Client: The serine of the Asp-Ser-Leu motif, where acyl carrier proteins bear their phosphopantetheine arm, lies within this site. My target is an acyl carrier protein from Streptomyces, and I start from a 94-residue minibinder.

Target: MSKDITIDDLRRIIARGLGVEGEDGLEGDLLDRSFEDLGLDSLAVMETAAVLQREFGIVIPDDELFDTDTPRALLDRARSVAASAG

Starting binder: SRMRPSLEGAAEYISAPQFKISPKMVDVLRGGSSYHKFGPQGGLLYNIREAARNDPSFKPIVLDILRRFKNFPELREKYPEVYEEVVKLIEEIQ

The predicted pose of the binder on its target:
């Protein structure tokens, strides 16, 4: 990655944007639960995208962003975008 | 819960210079495709309308979001029905 971004950094940012910070954040099996099961909506996903853009310069196109159904899928997409950034 | 940060984030995301409206974003606006969290009523327009309805302090940022969408030429040119929904919602809220 061109920035000093770790998987834990991305997980923390995504958890904050999705509003699941706190004791359990996106730990363990929470990464694989659907946004629907977590009670999250398009606004939470857009907030996460805004944080990724602002803090890391990671820009996920909206068609790719809204193809993600779980925090893990969003994390993987963000890592993929970061790896190909230029 | 965290409605204001989410509204602010949405406004920030769509205001980025590289942001472009895709067919998927149009589906998210309408809630017609199952963007998986609420079924047909899980769309962005529904959620921000409800936010402004439930708490009028959100009206200014909701209107900002709506006006930003209204001002994308691609929305009016390619998705006139969605464009009209946005315009009607602005009129309803302001």
């Amino acid at each position: 990655m061109s920035k000093d971004i770790t998987i834990d950094d991305l997980r923390r940012i995504i958890a904050r944007g999705l509003g699941v910070e706190g004791e359990d954040g996106l730990e363990g099996d929470l990464l694989d639960r659907s946004f629907e099961d977590l009670g999250l909506d398009s606004l939470a996903v857009m907030e996460t995208a805004a944080v990724l853009q602002r803090e890391f310069g990671i820009v996920i196109p909206d068609d790719e962003l809204f193809d993600t159904d779980t925090p893990r899928a969003l994390l993987d997409r963000a890592r993929s975008v970061a790896a190909s950034a230029g | 819960s965290r409605m204001r940060p989410s509204l602010e984030g949405a406004a920030e995301y769509i205001s980025a210079p590289q942001f472009k409206i895709s067919p998927k974003m149009v589906d998210v606006l309408r809630g017609g495709s199952s963007y998986h969290k609420f079924g047909p009523q899980g769309g962005l327009l529904y959620n921000i309308r409800e936010a402004a309805r439930n708490d009028p302090s959100f009206k200014p940022i909701v209107l900002d979001i709506l006006r930003r969408f209204k001002n994308f030429p691609e929305l009016r040119e390619k998705y006139p029905e969605v464009y009209e929904e946005v315009v009607k919602l602005i009129e309803e809220i302001q």

Consultant: Every structure and binding effect here is a prediction model's presumably reasonable guess, and none is measured. The binder's first helix lies along target Leu43 to Arg54, while its second helix and the preceding loop meet target Asp62 to Asp67.

Client: What do G9Q and K37N do?

Consultant: Predicted binding is reduced. Binder Gly9, in the first helix, originally grazes target Met46, Glu47 and Ala50, and loop residue Lys37 grazes target Glu36. The variant has no reliable placement, and such faint contacts don't explain why.

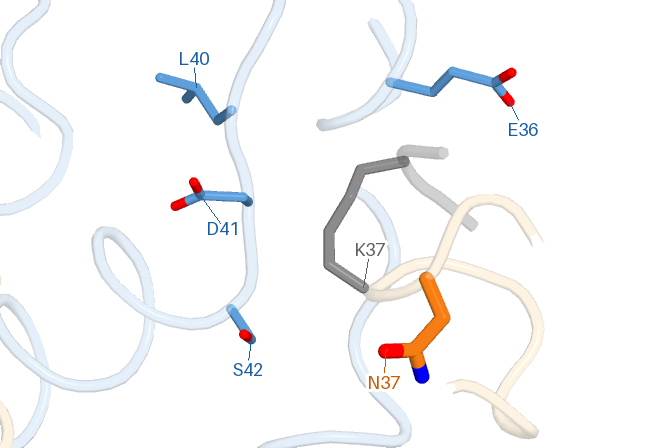
K37N overlaid on the earlier pose near target Glu36 and Asp41, with the old side chain gray, the new one orange and target residues blue. These views use one predicted model apiece and draw its polar contacts as dashes; the discussion ignores those that don't recur across predictions.

Client: How about S6A with R30L?

Consultant: The pair is predicted to be tolerated, without gain, so it isn't kept. In the first helix, Ala6 still rests on target Leu43 but lacks serine's hydrogen bonds to target Glu47, suggesting those are dispensable. Position 30, in the second helix, has no lasting target contact either way.

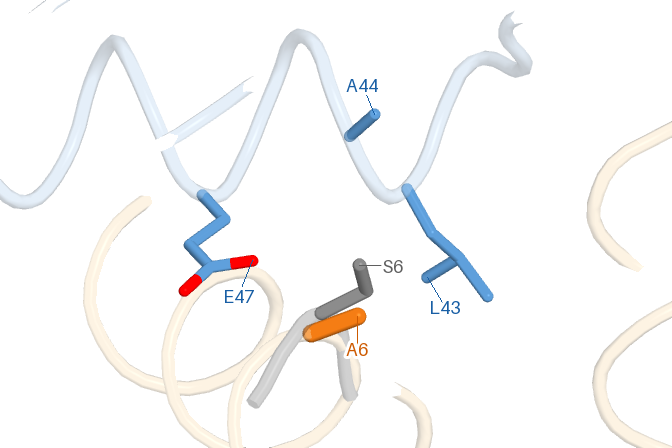
S6A beside target Leu43, Ala44 and Glu47.

Client: And G9P with F19G?

Consultant: Predicted binding is essentially unchanged, and the starting design stays. Pro9 reaches target Ala50, Val51 and Arg54, while loop position 19 loses its ring's contact with target Asp62. Binder Tyr13 gains contacts and Ser6 loses some, so the effects may cancel.

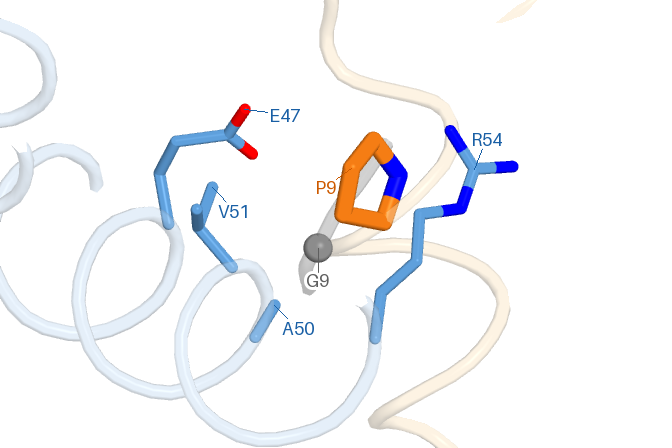
G9P near target Ala50, Val51 and Arg54, with the old binder overlaid on the new pose.

Client: What about I14Y alone?

Consultant: It is predicted to be severely damaging. Ile14, in the first helix, only brushes target Met46, yet with tyrosine no dependable complex emerges. The larger, more polar ring may disturb the binder's own packing.

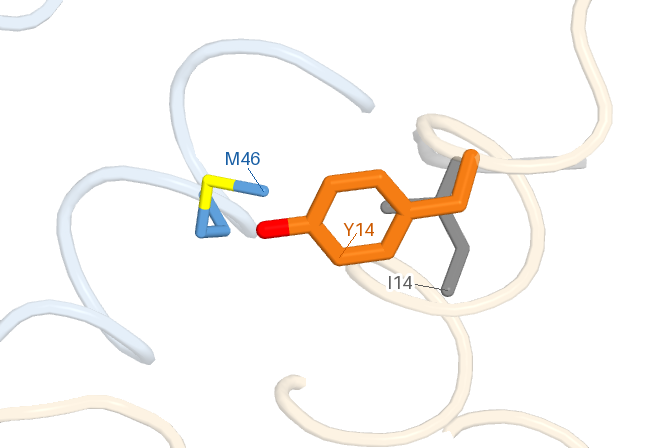
I14Y next to target Met46.

Client: What happens with G42A and L44Q?

Consultant: This design is predicted to bind far worse. Beforehand, binder Gly42, in a loop, skims target Ser42, and Leu44, in the third helix, sits against target Leu43 and Met46. Afterwards the placement is uncertain. An added methyl might crowd the loop, but this pair alone cannot assign blame.

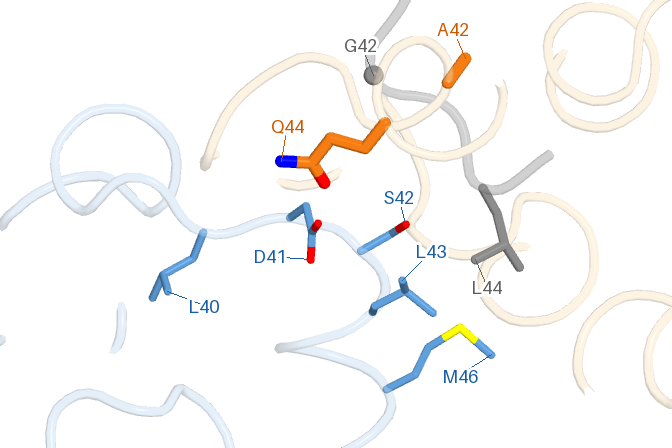
L44Q and G42A overlaid on the earlier pose near target Ser42, Leu43 and Met46.

Client: How do S6N and S22Y fare?

Consultant: They are predicted to impair binding. Asn6 touches target Leu43 and Glu47, and Tyr22, in a loop, lies against target Asp62 and Asp63, but both serines' hydrogen bonds disappear. Since the S6A design tolerates that loss at position 6, I suspect Ser22's bonds to Asp62 matter more.

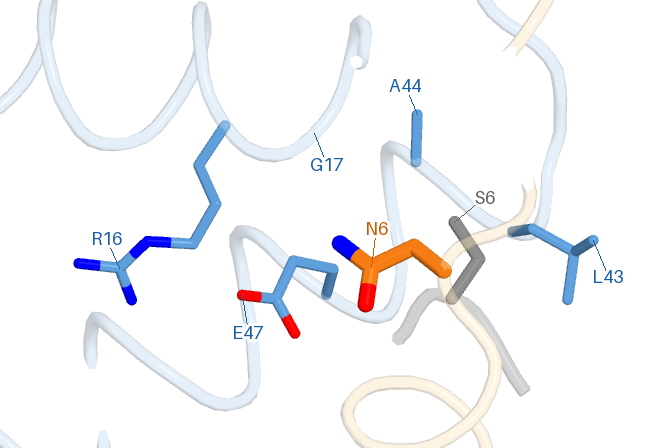
S6N among target Leu43, Ala44 and Glu47.

Client: What about L44Q with N47L?

Consultant: Predicted binding is improved, and this becomes the working design. Gln44 gives up leucine's contact with target Met46, keeps Leu43, and hydrogen-bonds to Ser42, the motif serine. Also in the third helix, Leu47 settles against target Asp41 and Leu43, which asparagine hardly reaches. So the earlier loss with L44Q may stem from G42A, or N47L may compensate here.

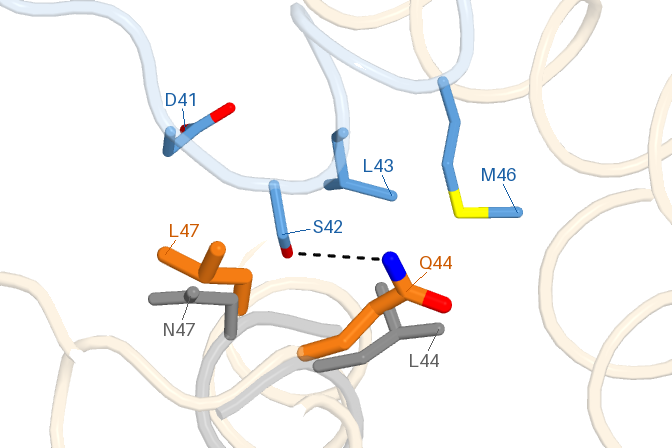
L44Q and N47L facing target Asp41, Ser42, Leu43 and Met46.

Client: On that background, what do S6V and V28I do?

Consultant: The design is predicted to bind worse. Val6 touches target Leu43 and Ala44, but its side chain cannot hydrogen-bond to Glu47. In the second helix, Ile28 keeps valine's contact with target Phe66, while binder Met25 loses its own. The extra bulk may displace that neighbor.

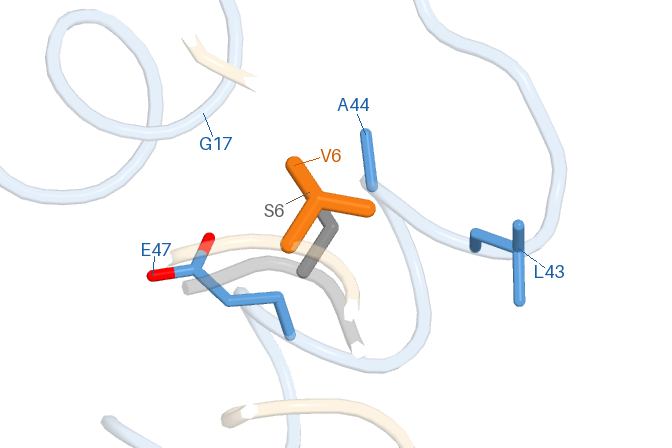
S6V near target Leu43, Ala44 and Glu47.

Client: And I14Q with Y35E?

Consultant: Predicted binding is sharply reduced, with no trustworthy arrangement of the complex. In the working design, loop residue Tyr35 leans on target Phe66, and Ile14 grazes target Met46. Glutamate plausibly suits an aromatic patch on an acidic target poorly, and glutamine may disrupt packing around position 14.

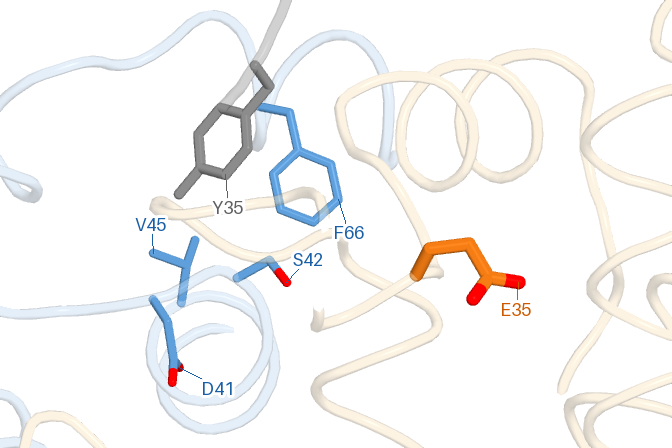
Y35E overlaid on the earlier pose near target Asp41, Val45 and Phe66.

Client: What does V28F do by itself?

Consultant: It is predicted to impair binding greatly. Valine touches only target Phe66, whereas phenylalanine also reaches Ser42, Val45 and Met46. However, binder Gln44 loses its hydrogen bond to target Ser42, and Ser22 its backbone bond to target Asp62. The ring may wedge these polar partners apart, so more contact need not mean a better fit.

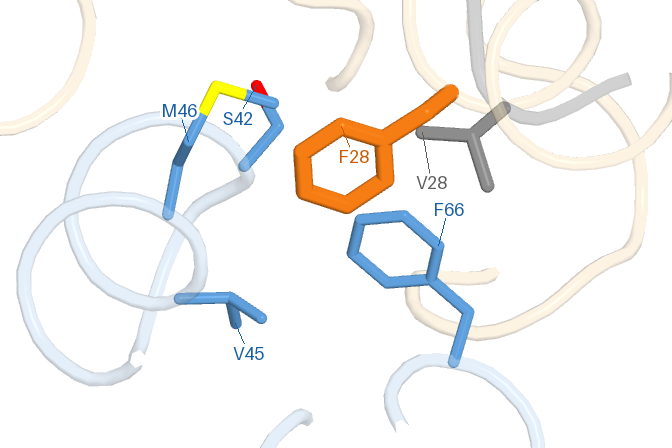
V28F among target Ser42, Val45, Met46 and Phe66.

Client: And Y13N?

Consultant: That change is predicted to be highly damaging. From the first helix, Tyr13 nestles against target Met46, Ala49, Asp62 and Leu65, and hydrogen-bonds to the backbone of Ile60 and Asp62. Asparagine retains only Met46. It seems too short to fill the space or reach that backbone.

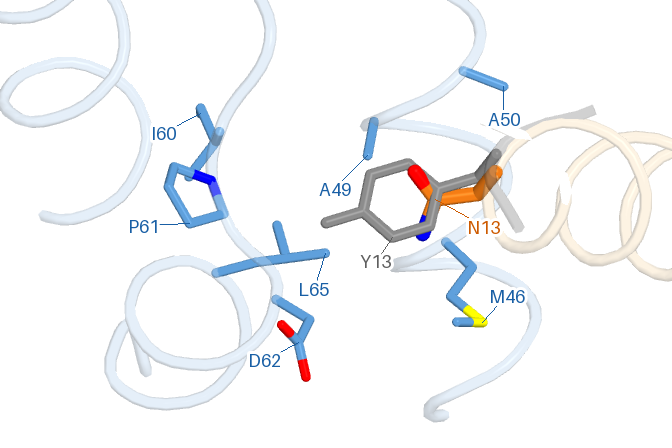
Y13N with target Met46, Ala49, Ile60, Asp62 and Leu65.

Client: How about S6R and F38R?

Consultant: Together they are predicted to be advantageous, and both enter the working design. Arg6 trades serine's hydrogen bond for broader contact across target Leu43, Ala44 and Glu47. In a loop, Phe38 only skims target Glu36, and Arg38 finds no steady partner. Positive charge probably suits this acidic target, though neither change can take sole credit.

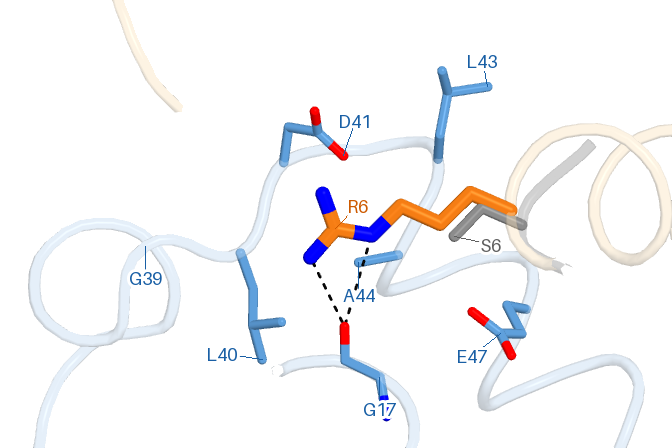
S6R alongside target Leu43, Ala44 and Glu47.

Client: What of F19R with K37L?

Consultant: Predicted binding is reduced. Arg19 swaps phenylalanine's contact with target Asp62 for a hydrogen bond to the Ile60 backbone, and Leu37 reaches target Phe35 where lysine has no partner. Meanwhile binder Tyr13 loses its bonds to the target backbone, so arginine may be competing with it.

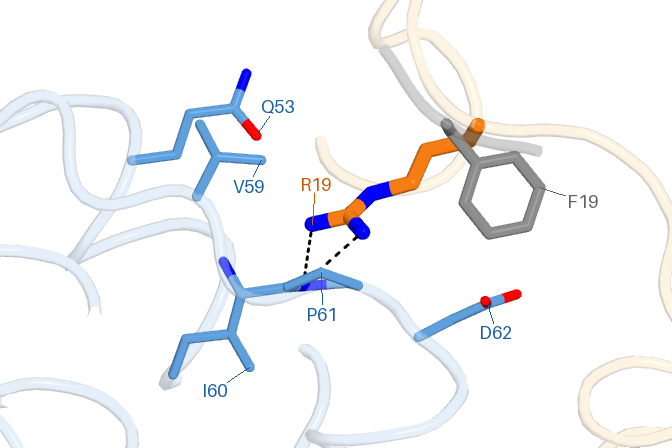
F19R near target Val59, Ile60 and Asp62.

Client: What follows from E12W and I21K?

Consultant: The pair is predicted to bind much worse. In the first helix, Trp12 covers target Ala50, Gln53 and Arg54 but forfeits glutamate's salt bridge to Arg54. Loop position 21 goes from grazing target Asp62 to bonding it through the backbone, while binder Lys24, Met25 and Tyr35 lose contacts. Either the missing charge pair or a shifted loop could be responsible.

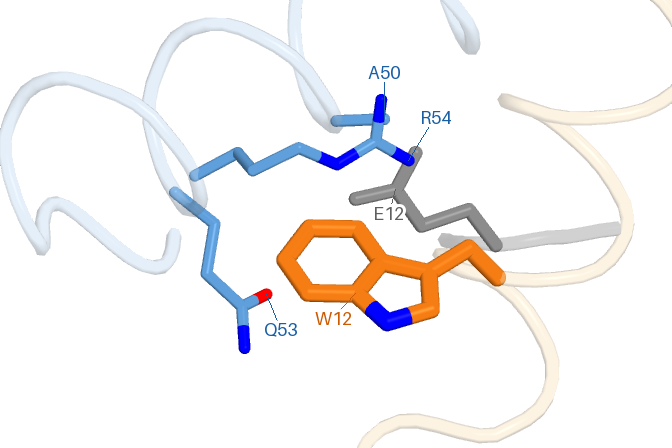
E12W against target Ala50, Gln53 and Arg54.

Client: And G9A with E12V?

Consultant: They are predicted to be damaging. Ala9 meets target Glu47 more fully than glycine does, but Val12 scarcely reaches target Gln53 and Arg54. The salt bridge is again absent, which strengthens the case for glutamate.

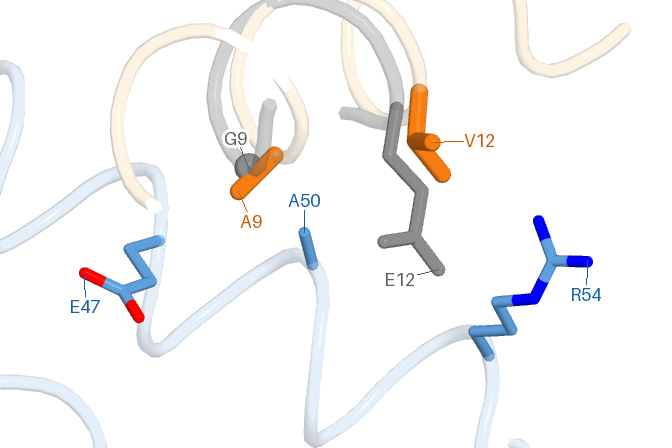
E12V and G9A near target Glu47, Ala50 and Arg54.

Client: What does F19Y do?

Consultant: It is predicted to improve binding and joins the working design. Tyrosine preserves the ring's contact with target Asp62 and adds a hydrogen bond to it. Elsewhere, binder Ser22 gains target Asp63 and binder Leu47 loses target Leu43. As this change stands alone, the added hydroxyl is the likely cause.

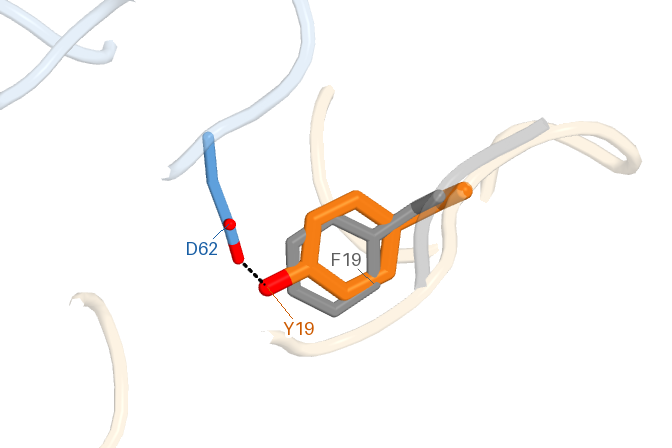
F19Y beside target Asp62.

Client: How does G9W fare?

Consultant: It is predicted to be tolerated, with no advantage, and is left out. Tryptophan spreads over target Glu47, Ala50, Val51 and Arg54, where glycine offers little, but binder Glu12 loses target Ala50. There is apparently room here, yet little reward for filling it.

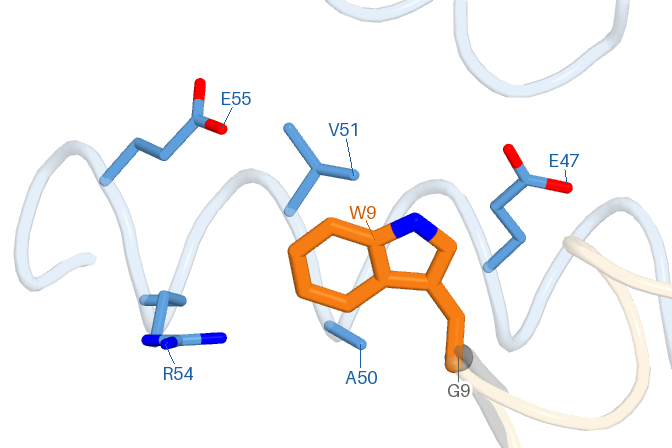
G9W across target Glu47, Ala50, Val51 and Arg54.

Client: And E12N with Y19Q?

Consultant: Predicted binding is greatly reduced. Neutral Asn12 loses the salt bridge to target Arg54, Gln19 only brushes target Asp62 where tyrosine bonds to it, and binder Ser22 loses its backbone bond there too. Both changes plausibly contribute.

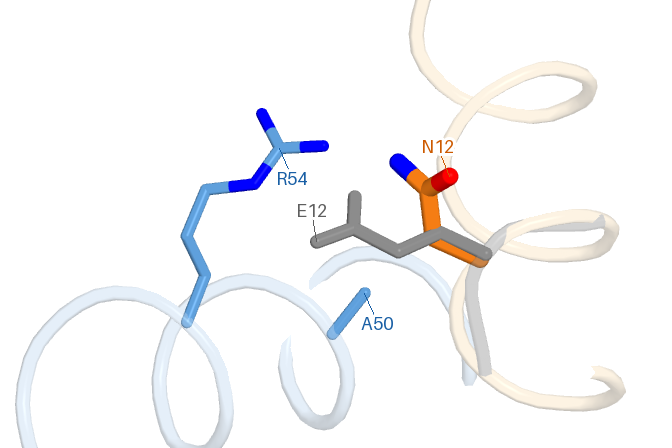
E12N near target Ala50 and Arg54.

Client: Which design is best overall?

Consultant: The one carrying S6R, F19Y, F38R, L44Q and N47L. It is predicted to bind far better than the start, with a confidently modelled interface.

Final binder: SRMRPRLEGAAEYISAPQYKISPKMVDVLRGGSSYHKRGPQGGQLYLIREAARNDPSFKPIVLDILRRFKNFPELREKYPEVYEEVVKLIEEIQ

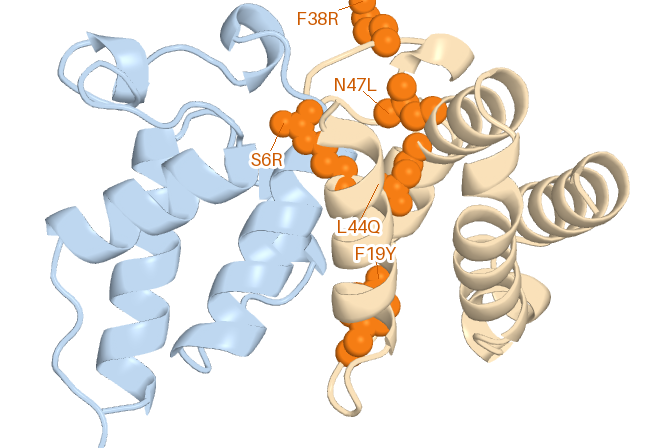
The whole final complex, with the target pale blue, the binder pale orange and side chains that differ from the start as orange spheres.

Client: What does this target want from a binder?

Consultant: The predictions favor tyrosine at binder position 13, lying against target Met46, Ala49 and Leu65 while bonding to the backbone. Around target Asp62 they favor the hydrogen bonds of Tyr19 and Ser22, and opposite target Arg54, the negative charge of Glu12. Target Phe66 is best met by compact Val28, accompanied by Lys24, Met25 and Tyr35.

Near target Asp41 to Leu43, they favor polar Gln44 with nonpolar Leu47. Arg6, which forms a salt bridge with target Glu47 in the final model, is likewise supported only as a pair, with Arg38.

They disfavor enlarging binder Val28, shortening Tyr13, replacing Ile14 with something more polar and, judging from paired changes, removing Glu12's charge or perhaps altering Gly42. Above all, they disfavor extra contact that comes at the expense of the polar bonds to target Ser42, Arg54 and Asp62.